Mutating a nanobody against a Bacteroidota Rieske domain-containing protein

The most distinctive residue of this site is a tyrosine on a strand of the target, a Rieske domain-containing protein from Bacteroidota. All three binding loops (CDRs) of the starting nanobody touch it. Every structure and effect here comes from computation rather than measurement, so real binding may differ.

Target: MKRLSIVMVLCSCFTTCRTPYDDIPIRDVNFTISINATNLIHTGGYEYFTGGISGIVIYRFDISTFYAYDRACPYDWADGGCVSVVELTLYDSLCGSSFNILNGYPYSGSKAEHPLRQYQTRLIDDYTLQVYN

Starting nanobody: QVQLQESGGGLVQAGGSLRLSCAASGTISSIDVMGWYRQAPGKEREFVATIFPNGLTKYADSVKGRFTISRDNAKNTVYLQMNSLKPEDTAVYYCAVYDLSRSQLKYWGQGTQVTVSS

Predicted complex (target, then binder):
Amino acid sequence: MKRLSIVMVLCSCFTTCRTPYDDIPIRDVNFTISINATNLIHTGGYEYFTGGISGIVIYRFDISTFYAYDRACPYDWADGGCVSVVELTLYDSLCGSSFNILNGYPYSGSKAEHPLRQYQTRLIDDYTLQVYN
Amino acid sequence: QVQLQESGGGLVQAGGSLRLSCAASGTISSIDVMGWYRQAPGKEREFVATIFPNGLTKYADSVKGRFTISRDNAKNTVYLQMNSLKPEDTAVYYCAVYDLSRSQLKYWGQGTQVTVSS
Repeated sequence: MKRLSIVMVLCSCFTTCRTPYDDIPIRDVNFTISINATNLIHTGGYEYFTGGISGIVIYRFDISTFYAYDRACPYDWADGGCVSVVELTLYDSLCGSSFNILNGYPYSGSKAEHPLRQYQTRLIDDYTLQVYN
Repeated sequence: QVQLQESGGGLVQAGGSLRLSCAASGTISSIDVMGWYRQAPGKEREFVATIFPNGLTKYADSVKGRFTISRDNAKNTVYLQMNSLKPEDTAVYYCAVYDLSRSQLKYWGQGTQVTVSS
């Protein structure tokens, strides 16, 4: 009897706290871009692309490092919430959540409690970036 | 449409302080993120500071610890408190407002001159 009570309490808390915004659909992402045709040619540059759930934003941190995120805000993507780049911050003007562009995690004061969905990046060569999950 | 008017610029000696103000007119619900930029002669316009509605602030490394951005939402006004001014802070300072609810439109003010003499 003691064991069943502990397990039921833990299971209830875990499942209740995560359900609404953990249900963002997974969509296959695999495409390449020509870096020279975009703002990604510059370190610190960013560009928006179609793909994923709400579009994809890619930020170039340095010569070999890119961060790619789904623009879907984990708080309100279903209501049209999406992030845009504002001064190296990913910001959702619908709910006011803001996210660190280097890791996708929400800043304090955000309504979102989960990071942005991040995609993998790989330089195929100096001019071609693959974005995938 | 949003219109921006900067004020508070001027001539100041190194080590001095100035406070810039930028009043925005237009639809209040469209004004979301506010910031300051500057452009020195012969240089590109550079970021100085940004303030988000939730109070998050971001600063250029060259001004951290010396400049403070703030906003008064009731007046649609953003401020830049500039302390410990250096000759390299000499520039035209521009206010910017972002309307991210529509098309990520950025509106610019006409600029205010700040000159720091040694």

Numbering runs sequentially along each chain, with no antibody scheme. At the start, the CDRs gather around that tyrosine, target Tyr91, and nearby Val86, while the nanobody's framework residues Tyr37 and Phe47 meet target Glu87. All mutations are in the nanobody, and each mutant is made from the best design so far, called the template.

The first mutant has aspartate in place of Lys58 in CDR2, with glutamine in place of Ser101 and tyrosine in place of Lys106 in CDR3. It is predicted to destabilize the complex. Lys58 hydrogen bonds to target Tyr107, while the other two only graze the target. The mutant has no reliable pose, so losing that bond is a plausible but unproven cause.

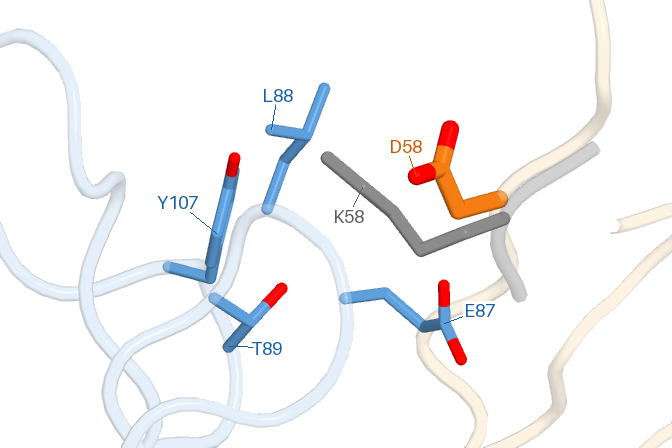
Aspartate in place of Lys58 near target Glu87 and Tyr107, with the old side chain gray, the new one orange and target residues blue. Dashes in these pictures mark polar contacts in a single prediction; the description keeps to bonds found in a majority of the models.

With asparagine in place of Asp32 in CDR1 and alanine in place of Gln104 in CDR3, predicted binding weakens. Asp32 rests against target Tyr91, and Gln104 hydrogen bonds to target Ser84, which an alanine side chain cannot do. No clear binding mode emerges to separate the two effects.

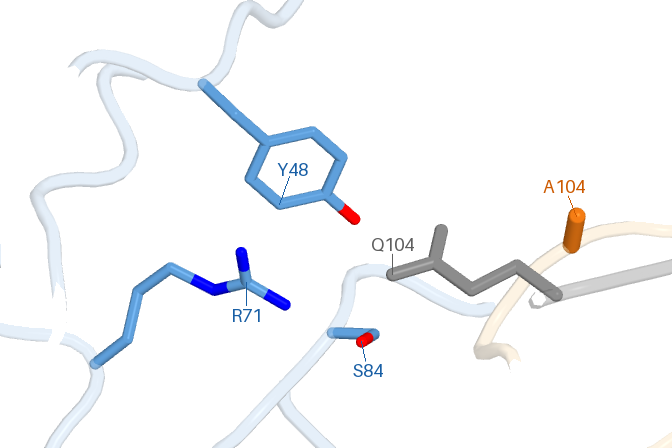
Alanine in place of Gln104, overlaid on the template's pose, near target Tyr48, Arg71 and Ser84.

Asparagine in place of Asp32, alone, gives a worse predicted binder. The size is similar but the negative charge is gone, so charge may matter here. The old contact with target Tyr91 does not explain the loss, and the new contacts are uncertain.

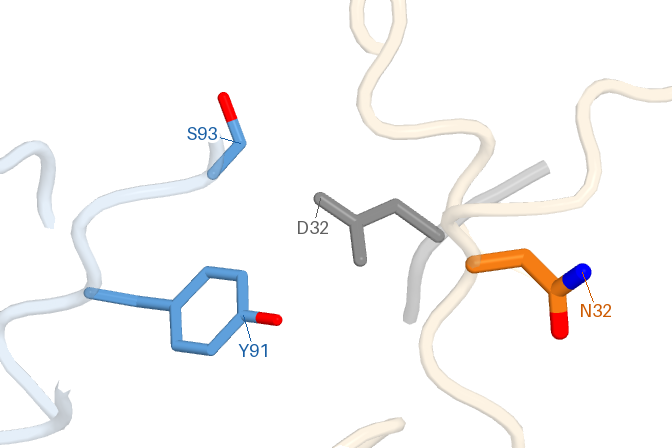
Asparagine in place of Asp32 near target Tyr91 and Ser93.

Asparagine in place of Phe52, with phenylalanine in place of both Leu56 and Tyr98, is expected to destabilize the complex. In CDR2, Phe52 covers target Val86, Thr89 and Tyr91, and Leu56 touches target Tyr107. In CDR3, Tyr98 lies against target Val86 and hydrogen bonds to Glu87. The mutant cannot be placed with confidence. A small amide seems a poor substitute for the Phe52 ring, though that mutation is not isolated.

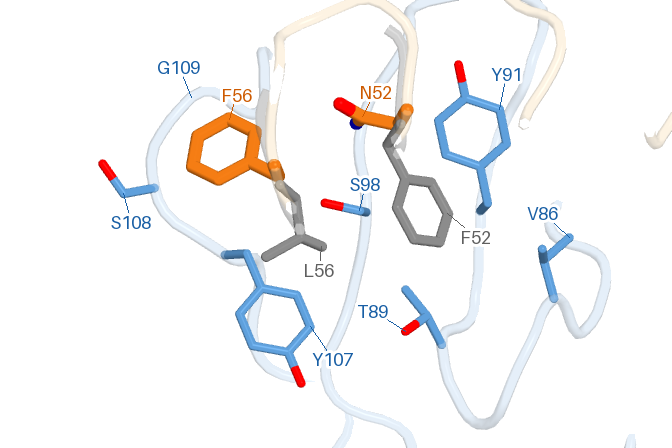
Asparagine in place of Phe52 and phenylalanine in place of Leu56, overlaid on the template's pose, near target Val86, Tyr91 and Tyr107.

With tyrosine in place of Lys58, modelled binding weakens. The pose becomes uncertain, and the likely reading is that a rigid, neutral ring cannot replace the flexible, charged lysine reaching to target Tyr107.

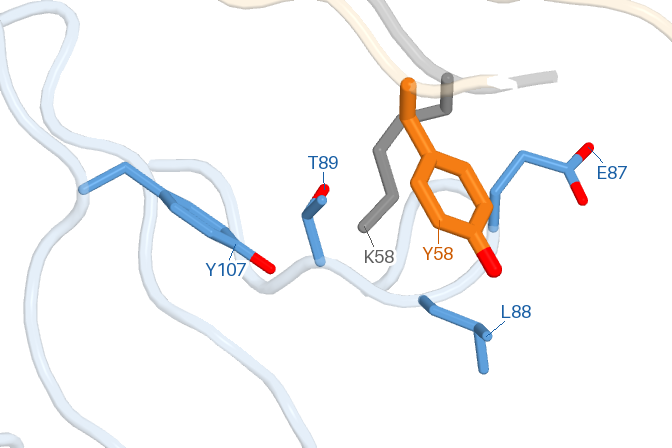
Tyrosine in place of Lys58 near target Thr89 and Tyr107.

Lysine in place of Asp99 in CDR3 makes a better predicted binder and becomes the template. Neither side chain touches the target consistently, and nanobody Thr50 loses its contact with target Glu87, so the contacts do not explain the gain. The charge reversal might act through loop shape or overall electrostatics.

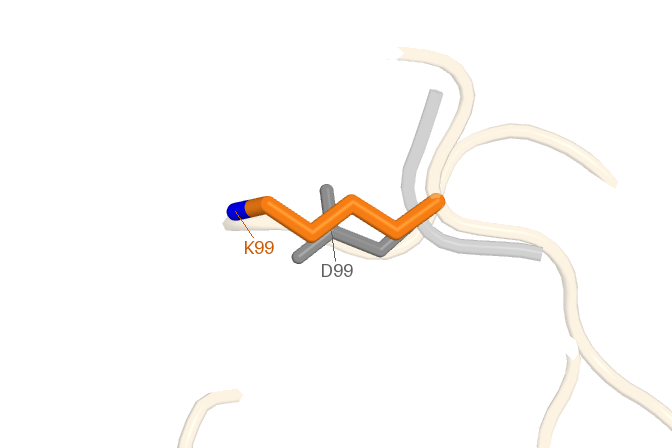
Lysine in place of Asp99, with no target residue near enough to show.

Serine in place of Val33 in CDR1 and tyrosine in place of Leu100 in CDR3 strongly destabilize the modelled complex. Both original side chains press against target Tyr91, and the mutant has no dependable pose. Each mutation brings a hydroxyl to a nonpolar contact, and either could be responsible.

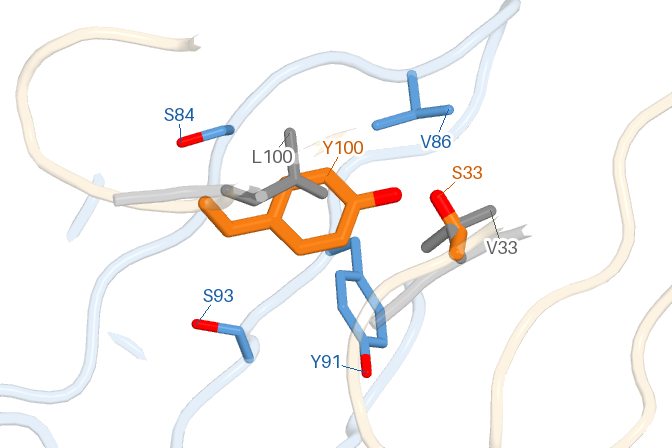
Tyrosine in place of Leu100 and serine in place of Val33 near target Val86 and Tyr91.

With alanine in place of Val33, isoleucine in place of Leu56 and glutamine in place of Tyr98, predicted binding weakens sharply. The originals touch target Tyr91, Tyr107 and Val86, respectively, and where the replacements sit is unresolved. Shrinking or reshaping several hydrophobic contacts at once probably removes too much support.

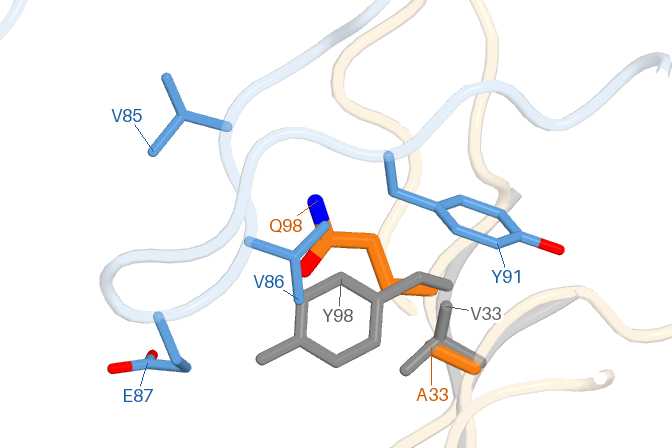
Glutamine in place of Tyr98 and alanine in place of Val33, overlaid on the template's pose, near target Val86, Glu87 and Tyr91.

Asparagine in place of Asp32 plus leucine in place of Lys58 is computed to be a worse binder. No trustworthy pose results. Leucine cannot supply the lysine's hydrogen bond to target Tyr107, but the asparagine is already unfavorable alone, so leucine's share is unknown.

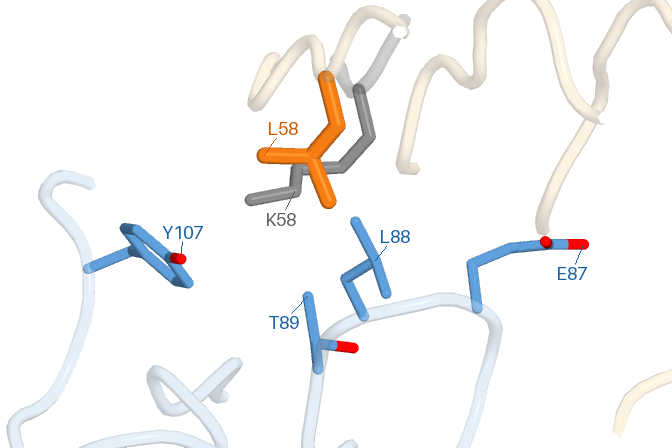
Leucine in place of Lys58 near target Thr89 and Tyr107.

Threonine in place of Ile31 in CDR1 and phenylalanine in place of Leu100 greatly stabilize the predicted complex, and both join the template. Ile31 has no lasting contact, whereas Thr31 touches target Ser93 and bonds through its backbone to target Tyr91. Phe100 extends the leucine's contact with target Tyr91 to Val86 and Ser93, as suits a broad nonpolar ring. The gain comes even though nanobody Asp32 no longer touches target Tyr91.

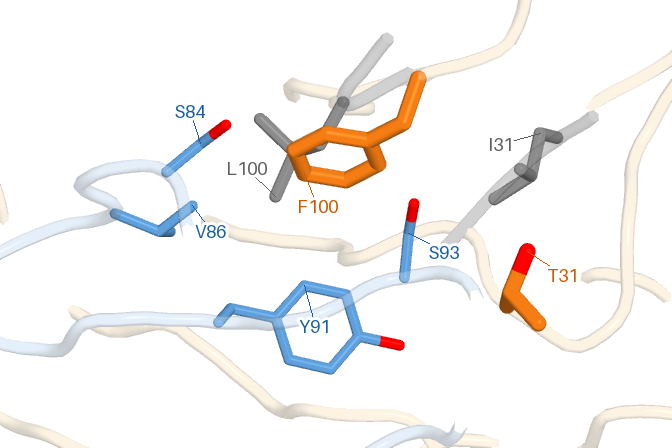
Phenylalanine in place of Leu100 and threonine in place of Ile31 near target Val86, Tyr91 and Ser93.

With phenylalanine in place of Ser103 in CDR3, predicted binding holds steady, and the template stays. Neither residue makes a consistent contact, so the ring apparently has nothing to lean on in this design.

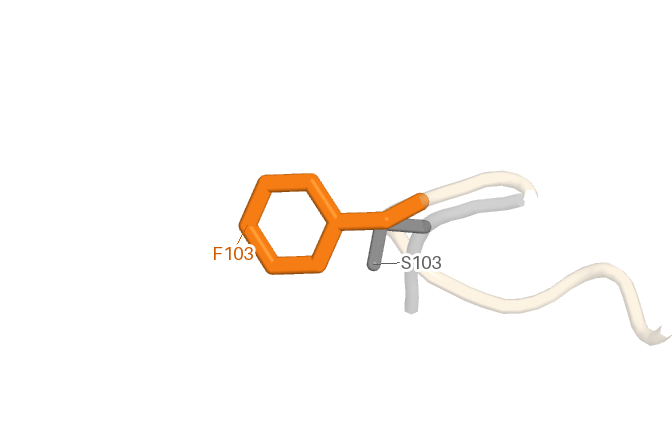
Phenylalanine in place of Ser103, with no target residue near enough to show.

Histidine in place of Asn54 in CDR2, with leucine in place of Phe100, brings little change in predicted binding and is not kept. His54 settles against target Gly96 and Gly109, which the asparagine only brushes. Leu100 covers target Ser84, Val86, Tyr91 and Ser93, and nanobody Thr31 and Gln104 gain hydrogen bonds. Either position 100 does not strictly need a ring, or the new contacts offset its loss.

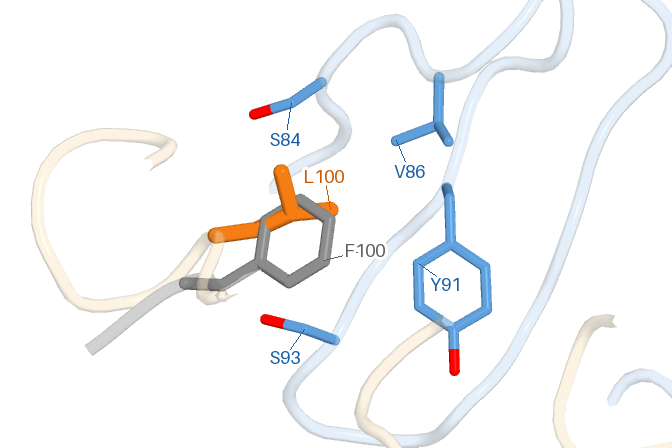
Leucine in place of Phe100 near target Ser84, Val86, Tyr91 and Ser93.

Phenylalanine in place of Ser103, glutamate in place of Gln104 and threonine in place of Leu105 are predicted to stabilize the complex greatly, and all three enter the template. Gln104 bonds to the backbone of target Val85, while Glu104 lies against target Tyr46, Tyr48 and Ser84 and hydrogen bonds to the tyrosines, whose hydroxyls suit a carboxylate. Phe103 now meets target Tyr48 and Arg71, and position 105 stays out of steady contact. Nanobody Arg102 also gains hydrogen bonds, to the backbone of target Ser54 and from its own backbone to target Arg71. Since Phe103 alone changes little, the gain appears to need at least one of the neighboring mutations.

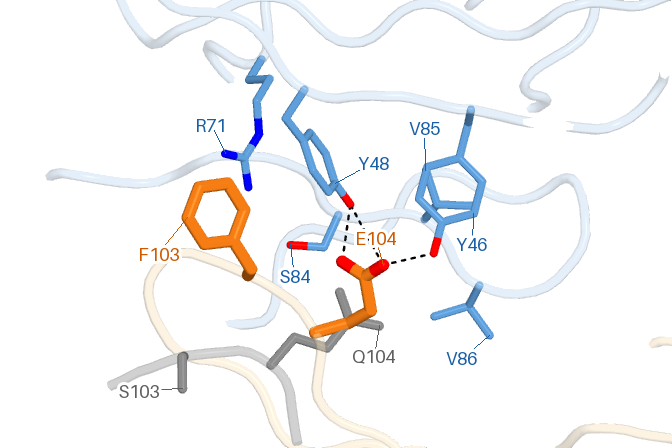
Glutamate in place of Gln104 and phenylalanine in place of Ser103 near target Tyr46, Tyr48 and Arg71.

With valine in place of Thr31, isoleucine in place of Thr50 in CDR2 and methionine in place of Tyr98, expected binding weakens. Val31 keeps the threonine's contacts, and Ile50 reaches target Glu87. Met98, however, loses the bond to Glu87 and only skims target Val86, while nanobody Glu104 slips off target Ser84. Position 98 is the likeliest cause, though it is not isolated.

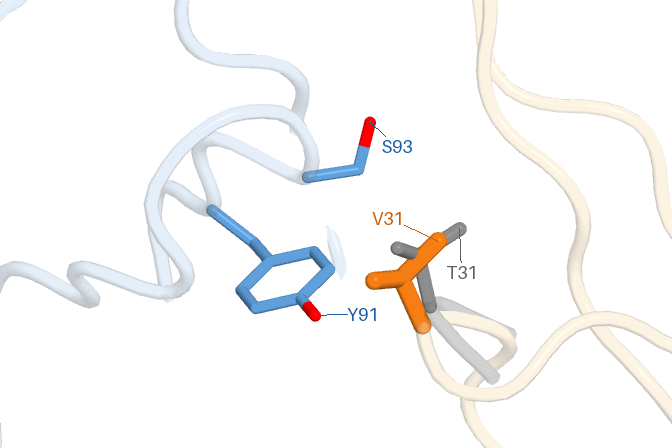
Valine in place of Thr31 near target Tyr91 and Ser93.

Tryptophan in place of both Thr50 and Glu104, with tyrosine in place of Arg102, makes a far worse predicted binder. No convincing pose remains. Thr50 only grazes target Val86, but Arg102 and Glu104 hold CDR3 to the target by hydrogen bonds, which bulky rings may disrupt. Any relief from removing the positive charge of Arg102 near target Arg71 is evidently outweighed.

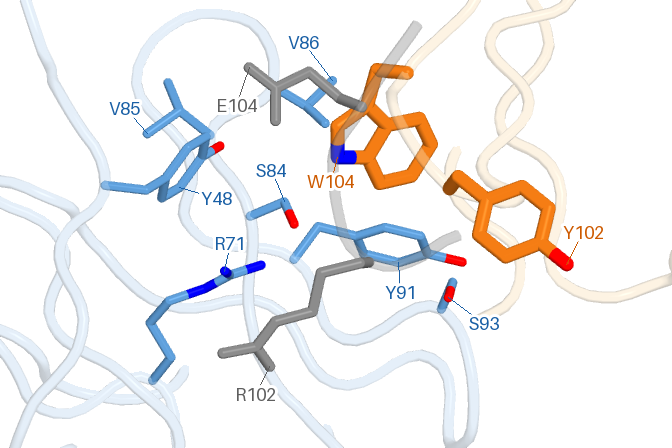
Tryptophan in place of Glu104 and tyrosine in place of Arg102 near target Tyr48, Arg71 and Ser84.

Phenylalanine in place of Tyr98 leaves the predicted stability of the complex about the same and is not kept. The ring still lies on target Val86 while the hydrogen bond to target Glu87 disappears, suggesting that the hydroxyl is dispensable here.

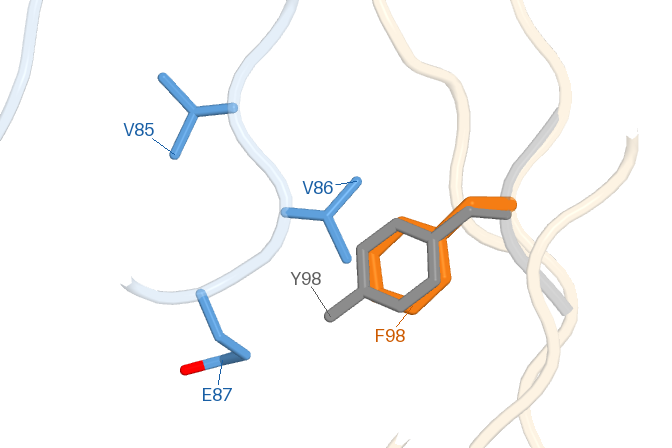
Phenylalanine in place of Tyr98 near target Val85, Val86 and Glu87.

The best design overall carries Thr31, Lys99, Phe100, Phe103, Glu104 and Thr105. It has a confidently modelled interface and is predicted to bind far better than the starting nanobody.

Final nanobody: QVQLQESGGGLVQAGGSLRLSCAASGTISSTDVMGWYRQAPGKEREFVATIFPNGLTKYADSVKGRFTISRDNAKNTVYLQMNSLKPEDTAVYYCAVYKFSRFETKYWGQGTQVTVSS

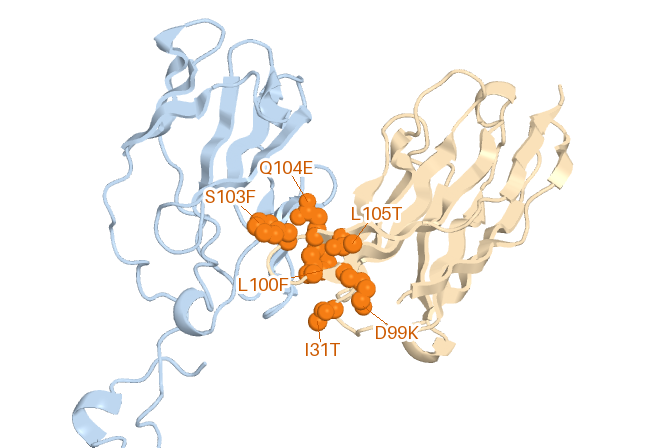
The whole final complex, with the target pale blue, the nanobody pale orange and the side chains that differ from the start as orange spheres.

The predictions favor a nonpolar cover over target Val86 and Tyr91, built from nanobody Val33, Phe52, an aromatic ring at 98 and phenylalanine, or perhaps leucine, at 100. Around it they favor polar anchors: the backbone of position 31 at target Tyr91, Tyr37 at target Glu87, and Lys58 at target Tyr107. In CDR3 they favor Arg102, Phe103 and Glu104 as a group, engaging target Tyr46, Tyr48, Ser54 and Arg71, along with lysine over aspartate at 99. They disfavor asparagine at nanobody position 32 and tyrosine at 58. On the weaker evidence of combined mutations, they also argue against small or polar side chains at 33 and 52, losing the ring at 98, tyrosine at 100, and bulky aromatics at 50, 102 and 104.